Biochemist: This site on a Rab family protein from Oscillatoriales poses a mixed problem: several arginines sit close to greasy phenylalanine and isoleucine side chains, so a binder must satisfy charge and bury hydrophobic surface at once. The starting point is a 91-residue minibinder.
Target sequence: MVKGNLLSRWWGVTMMGIMISLTGSISPVSVLAESDSSDPSETYTTIMDWCLNRENLSPDARYTVQLILREAGTFNCARASENLLNLNRLDLNTSLIRDVAPLGSLTNLTELRLMNNRISDISPLANLTNLENLDLSYNLLTDVSALGELMNLRVLNLSYNQINDVSSLNNLSRLNELNLNHNNISNISSLSSLERITYLFVRHNPIADQTCPISPRFICQF
Starting binder sequence: MPLTEEEKKLVEKMMEIAEKFGPKYAEKLNKALEEYLETGDEDKYRKDVNKIAAEVFEDPDLDMPEEEREAEMWEYFRFLNELTARRRKRR

Predicted starting complex, target first:
Amino acid sequence: MVKGNLLSRWWGVTMMGIMISLTGSISPVSVLAESDSSDPSETYTTIMDWCLNRENLSPDARYTVQLILREAGTFNCARASENLLNLNRLDLNTSLIRDVAPLGSLTNLTELRLMNNRISDISPLANLTNLENLDLSYNLLTDVSALGELMNLRVLNLSYNQINDVSSLNNLSRLNELNLNHNNISNISSLSSLERITYLFVRHNPIADQTCPISPRFICQF
Amino acid sequence: MPLTEEEKKLVEKMMEIAEKFGPKYAEKLNKALEEYLETGDEDKYRKDVNKIAAEVFEDPDLDMPEEEREAEMWEYFRFLNELTARRRKRR
């Protein structure tokens, strides 16, 4: 006896050529996917597709899609996609978000607020190259290399995370304000290229050499 | 793009601060501001102002204590950031 994967998809499914599980002898289908549901793939690039397939997503990704649809004012996928074309600013502070992959489809955003969530993987945000203001404070970040793609950033808040390497921020030559307070950073010399920055907050980091890499030196707030 | 009343107040405060650094730096800062208001080139403006700010801090002939230079330039940056943010939103 074999539990088939054909069943259902009970909580929504995209069967990308796989069926779930078994009957007779095993087959490829399904599988459908349930062994690790925490990481929906980078399969979807538009909010329409994220919405249409939302029942097949991990709980964390589906929750983020639901928040996006609430901001669109409708759960109808076509109408939501249409409404989101004009969305330039999105505030999802304090929303219990863990999975930002659906947000990577909102490429017209110029401001994104994600303060006080449960985010650790921001690689999907590398697509949001029109961002000028990004707040990721009070999250679980360690790796911020994805932010090196966001060359239009002017205001970036990364305070209250677990970051130790900020070398990827070296490319962000338009930054005016950068908040790195309350992280695990020991070296900020890589930030010497930030020629337009007026405020660099680095308080509550284990920086032994408090030499500011930027002139004038008061820009660095140790 | 013409200045709003709020933007005029910010410009006035920035010019008042610039005067505290003496006529040499007031002229440099006000010229950079004027160019920004004419061209809208915020990226050039900020690079120019940071360069002028570095000159203010390193000038041995400026009769102003270092801590006062910091306090005044900090306020200048605050008004500059607000002015530029307002003008970006109106684009």
What does the binder offer this surface?

Structural biologist: Two helices. In the modelled complex, helix 3 runs past the target's Arg154, Asn176 and Arg196, while helix 4 lies against the target's Tyr199, Phe218 and Ile219. Every effect we discuss is inferred from how a structure prediction model scores the interface, so poses and outcomes alike are computed, not measured.

Biochemist: Start on helix 3. Characterise the effect of p.Arg46Tyr + p.Asn50Lys on binding to the target.

Structural biologist: Predicted binding improves by a large margin, and both replacements carry forward. Arg46 bonds to the target's Asn176 but sits near Arg154, a like charge. Tyr46 keeps the Asn176 bond and adds packing on Thr198. Lys50 still reaches the backbone of Glu195 and Ile197, as Asn50 did, and adds that of Leu194. Relief from charge repulsion probably helps, though the two effects can't be separated.

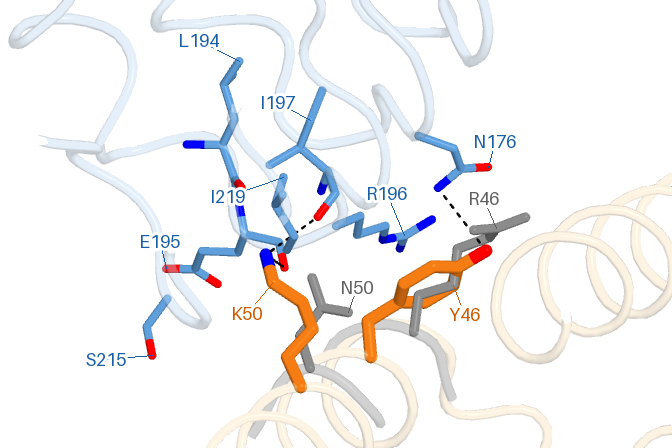
Close-up of p.Arg46Tyr and p.Asn50Lys (old side chains gray, new ones orange) with target residues in blue, including Asn176, Glu195, Arg196 and Ile197. These views use one predicted model apiece and draw its polar contacts as dashes; the text counts only contacts that most of the models share.

Biochemist: Now the far end of helix 4. Would you expect p.Arg78Glu + p.Lys89Tyr to loosen this binder's hold on the target?

Structural biologist: Yes, the modelled hold loosens, so the working design stays as it was. The contacts explain little. Residue 78 bonds to Tyr199 through its own backbone, and that bond survives the new side chain. Lys89 only grazes the target's Glu132, and Tyr89 loses even that.

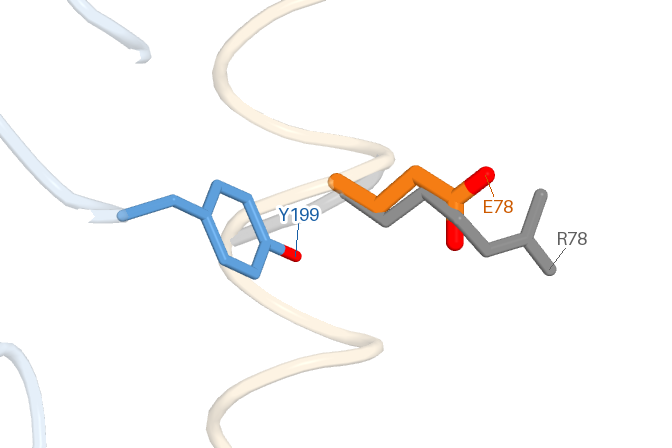
Close-up of p.Arg78Glu with the target's Tyr199.

Biochemist: Is complex formation with the target favoured or disfavoured by p.Glu42Gly + p.Lys50Arg, both on helix 3?

Structural biologist: Neither; predicted formation is about the same, and the working design is kept. Glu42 forms salt bridges with Arg154 and Arg196, which Gly42 can't replace. Arg50 still bonds to the target's backbone at Leu194 and Glu195, and it packs on Glu195, Pro216 and Ile219. Perhaps the gain at 50 offsets the loss at 42.

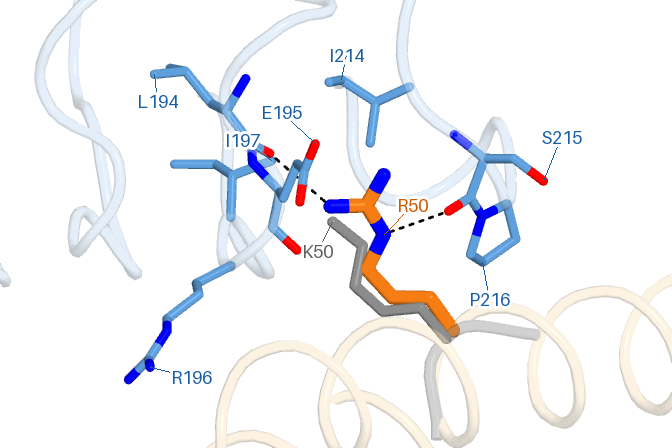
Close-up of p.Lys50Arg with target residues including Leu194, Glu195, Ser215 and Pro216.

Biochemist: Rank p.Lys50Ile + p.Phe77Ser + p.Asn81Tyr against the running best: which binds the target more strongly?

Structural biologist: The working design, by a wide margin in the prediction, and it stands. Lys50 holds backbone on the target, Phe77 packs on Thr198, Tyr199, Phe218 and Ile219, and Asn81 bonds to Thr198. The variant has no reliable modelled pose, so its new contacts can't be read. Ile50 can't hydrogen-bond through its side chain and Ser77 is small and polar, so either could contribute.

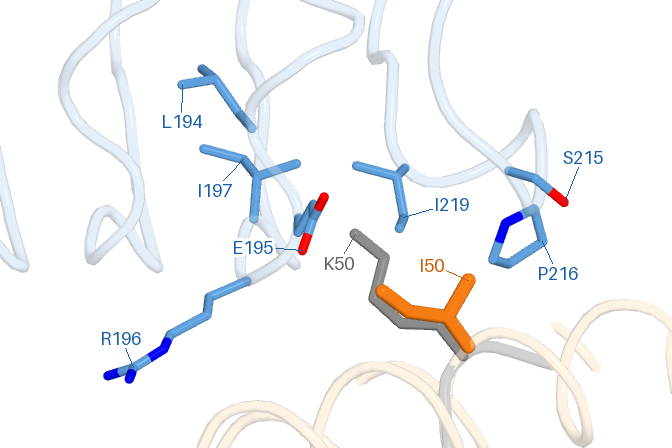
Close-up of p.Lys50Ile, the variant laid onto the earlier design's pose, with target residues including Leu194, Glu195 and Ile197.

Biochemist: True or false: p.Tyr46Met + p.Ala53Pro + p.Glu58Asp would cost the binder some of its binding to the target.

Structural biologist: True, and the predicted loss is large; none of the three is kept. Tyr46 touches Asn176, Arg196 and Thr198, Ala53 packs on Pro216, and Glu58 pairs with Arg217. Again the model finds no dependable pose. Proline tends to disrupt a helix, and position 53 lies within helix 3, so it is a plausible culprit, but not an isolated one.

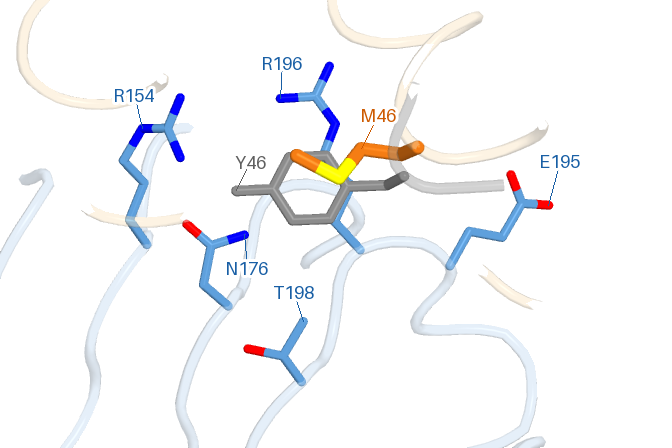
Close-up of p.Tyr46Met, the variant laid onto the earlier design's pose, with target residues including Asn176, Arg196 and Thr198.

Biochemist: Characterise the effect of p.Phe57Val + p.Arg88Glu on binding to the target, one replacement on each helix.

Structural biologist: Predicted binding improves, and both replacements join the working design. Val57 keeps its packing on the target's Phe218 but gives up Arg217. Arg88 sits near Arg154, like against like, whereas Glu88 forms a salt bridge with Arg174. Swapping repulsion for attraction is the likelier source of the gain, though the pair was tried together.

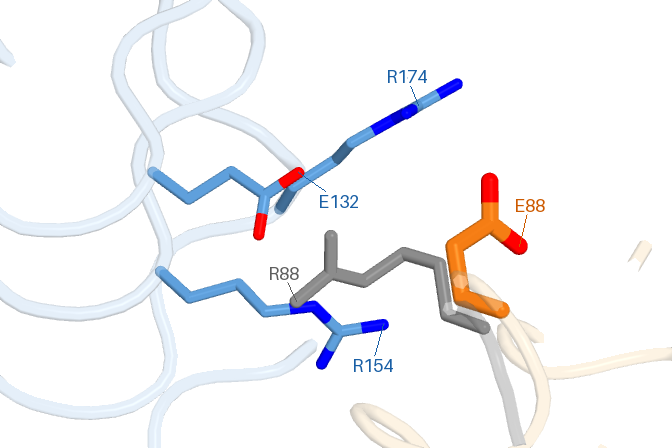
Close-up of p.Arg88Glu with target residues Glu132, Arg154 and Arg174.

Biochemist: Would you expect p.Tyr46Asp + p.Trp74Leu + p.Asn81Tyr to loosen this binder's hold on the target?

Structural biologist: Yes, by a large margin in the model, so all three are dropped. Trp74 packs on Tyr199, Phe218 and Gln221; Tyr46 and Asn81 both contact Asn176 and Thr198. No trustworthy pose emerges for the variant. Two aromatic side chains disappear at once, which may be the trouble, but the blame can't be divided.

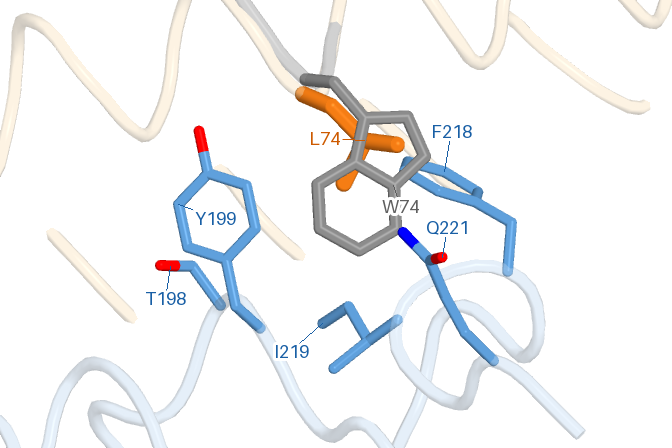
Close-up of p.Trp74Leu, the variant laid onto the earlier design's pose, with target residues including Tyr199, Phe218 and Gln221.

Biochemist: Is complex formation with the target favoured or disfavoured by p.Tyr46Phe + p.Phe77Ile + p.Thr84Val?

Structural biologist: Strongly disfavoured, according to the prediction; the working design is unchanged. Phe46 still packs on Arg196 and Thr198 but has no hydroxyl, and the Asn176 bond is gone. Ile77 loses Tyr199 and Ile219. Val84 loses Thr84's hydrogen bond to Arg154. Each swap removes something, and their shares are unknown.

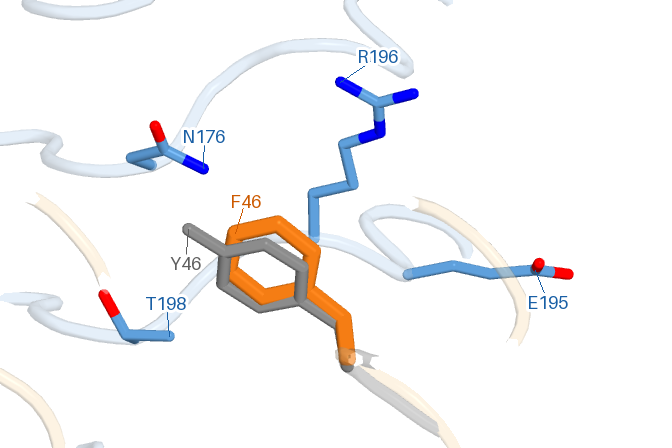
Close-up of p.Tyr46Phe, the old binder laid onto the new pose, with target residues Asn176, Glu195, Arg196 and Thr198.

Biochemist: Rank p.Glu70Arg + p.Phe77Lys, both on helix 4, against the running best: which binds the target more strongly?

Structural biologist: The working design is predicted to bind far more strongly, and it remains. Glu70 packs on Phe218, and Phe77 covers that residue along with Thr198, Tyr199 and Ile219. The variant's pose is too uncertain to read. A charged Lys77 probably suits that greasy patch poorly.

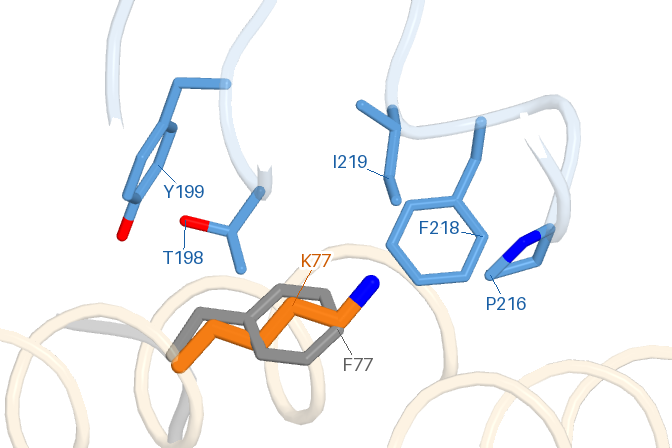
Close-up of p.Phe77Lys, the variant laid onto the earlier design's pose, with target residues including Tyr199, Phe218 and Ile219.

Biochemist: True or false: p.Lys50Met + p.Trp74Val would cost the binder some of its binding to the target.

Structural biologist: True, some binding is lost in the prediction, and neither replacement is kept. Met50 packs on Arg196, Thr198 and Ile219 but can't make Lys50's bonds to the backbone of Glu195 and Ile197. Val74 still packs on Tyr199 and Phe218, but loses Gln221. Lost hydrogen bonds and a smaller side chain may both matter.

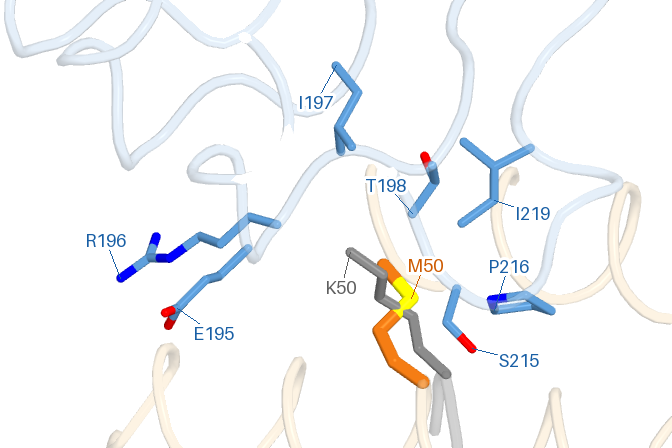
Close-up of p.Lys50Met with target residues including Glu195, Ile197, Pro216 and Ile219.

Biochemist: Characterise the effect of p.Glu70Lys + p.Met73Phe + p.Trp74Phe on binding to the target.

Structural biologist: Predicted binding improves, and all three carry forward. Lys70 and Phe73 pack on the target's Phe218, just as Glu70 and Met73 did. Phe74 keeps Trp74's contacts with Tyr199, Phe218 and Gln221 and adds Ile219. More aromatic surface beside Phe218 may help, but no single replacement earns the credit.

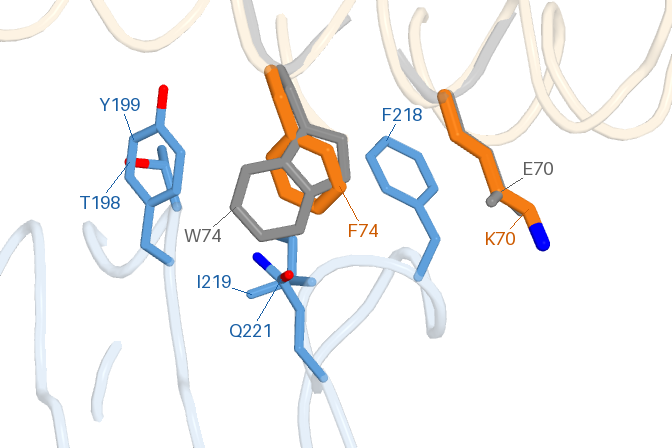
Close-up of p.Trp74Phe and p.Glu70Lys with target residues including Tyr199, Phe218, Ile219 and Gln221.

Biochemist: Would you expect p.Phe77Thr + p.Glu88Gln to loosen this binder's hold on the target?

Structural biologist: Yes, the modelled hold loosens greatly, so the working design stays. Thr77 bonds to Tyr199 but no longer touches Phe218 or Ile219. Gln88 bonds to Arg154, yet being uncharged it can't form Glu88's salt bridges with Arg154 and Arg174. Lost hydrophobic cover and lost charge pairing both fit the result.

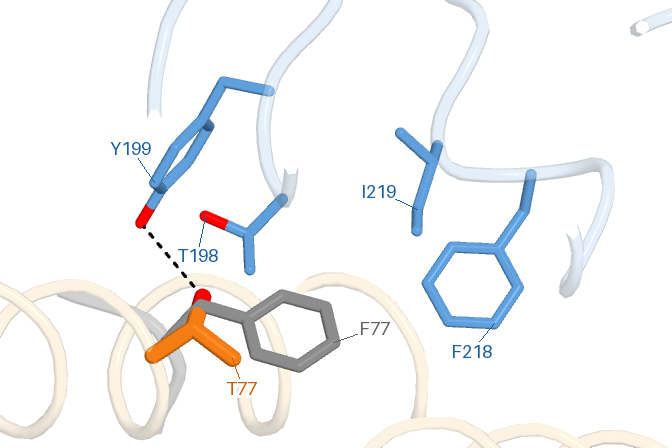
Close-up of p.Phe77Thr with target residues Thr198, Tyr199, Phe218 and Ile219.

Biochemist: Is complex formation with the target favoured or disfavoured by p.Tyr46Thr + p.Val57Tyr + p.Phe77Asn?

Structural biologist: Heavily disfavoured in the prediction, and nothing is carried forward. Thr46 keeps only Arg196, losing Asn176 and Thr198. Asn77 loses Phe218 and Ile219. Tyr57 actually adds packing on Arg217, so the losses at 46 and 77 look more telling, though that remains an inference.

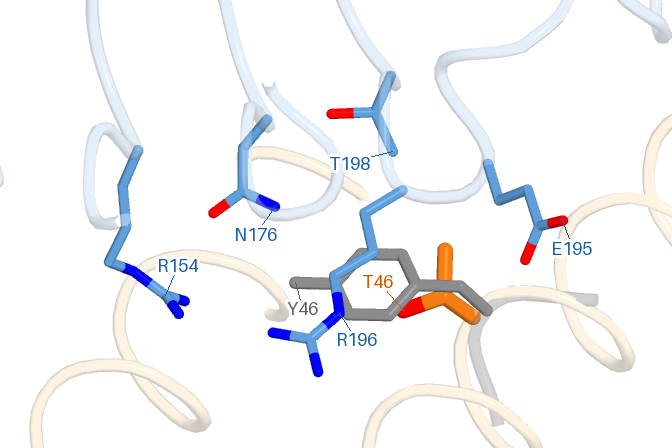
Close-up of p.Tyr46Thr with target residues including Asn176, Arg196 and Thr198.

Biochemist: Rank p.Tyr46Ser + p.Lys50Asn against the running best: which binds the target more strongly?

Structural biologist: The working design again, with a large predicted advantage. Ser46 touches only Arg196. Asn50 packs on Pro216 but loses Ile219 and the backbone bonds to Glu195 and Ile197. Both new side chains are probably too short here, and the result doesn't say which costs more.

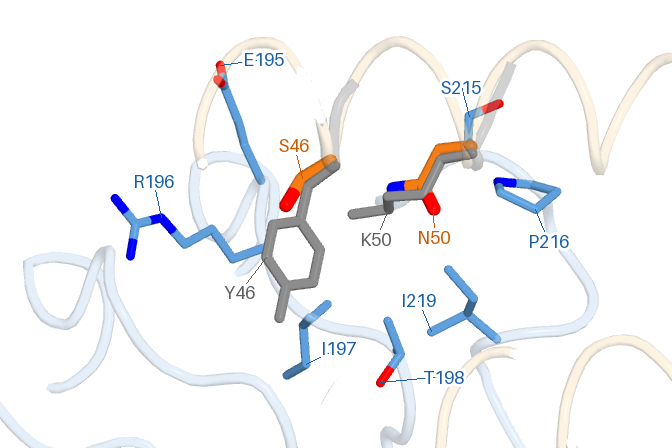
Close-up of p.Lys50Asn and p.Tyr46Ser with target residues including Glu195, Arg196, Ile197 and Thr198.

Biochemist: True or false: p.Phe74His + p.Ala85Phe would cost the binder some of its binding to the target.

Structural biologist: True, predicted binding is lost, and the working design stands. His74 keeps its backbone bond to Tyr199 but drops Ile219 and Gln221. Phe85 packs on Glu132 as well as Arg154, so extra contact there doesn't rescue the variant. The more polar histidine may suit the greasy patch less well.

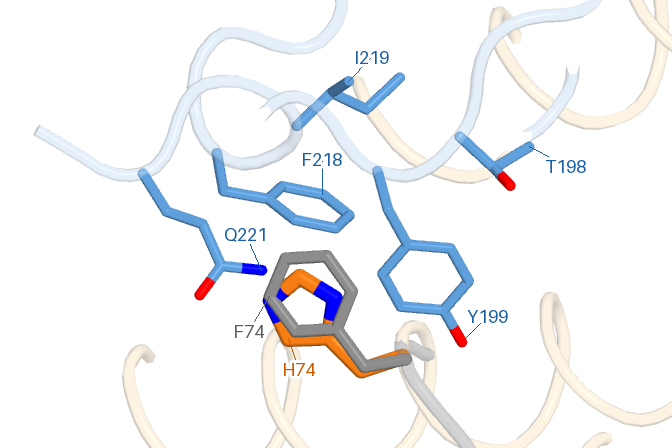
Close-up of p.Phe74His with target residues including Tyr199, Phe218, Ile219 and Gln221.

Biochemist: Which design finishes as the best?

Structural biologist: The one carrying p.Arg46Tyr, p.Asn50Lys, p.Phe57Val, p.Glu70Lys, p.Met73Phe, p.Trp74Phe and p.Arg88Glu. It is predicted to bind far better than the start, with a confident modelled interface.
Final binder sequence: MPLTEEEKKLVEKMMEIAEKFGPKYAEKLNKALEEYLETGDEDKYYKDVKKIAAEVVEDPDLDMPEEERKAEFFEYFRFLNELTARREKRR

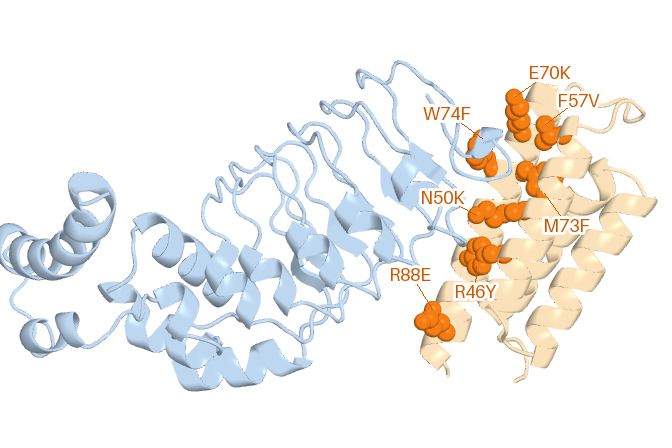
The whole final complex, target pale blue and binder pale orange, with the side chains that differ from the start as orange spheres.

Biochemist: So what does this target want from a binder?

Structural biologist: The predictions favor aromatic cover over the target's Phe218 and Ile219. Phe77 is central: serine, isoleucine, lysine, threonine and asparagine all appear in much weaker variants, though always alongside other replacements. At 74, phenylalanine fares best in company, while leucine, valine and histidine accompany losses. Position 46 favors tyrosine, which combines packing with a bond to Asn176; even phenylalanine, its closest mimic, appears in a much weaker variant.

Position 50 wants a long side chain that can hydrogen-bond to the target's backbone: lysine, or apparently arginine, rather than isoleucine, methionine or asparagine. Near Arg154, Arg174 and Arg196, acids such as Asp43 and Glu88 suit the charge, and Glu42 probably helps too. Avoid placing positive charge against those arginines, polar or shortened side chains at 77, and proline within helix 3. These remain leanings, since every variant combines replacements and none isolates a single position.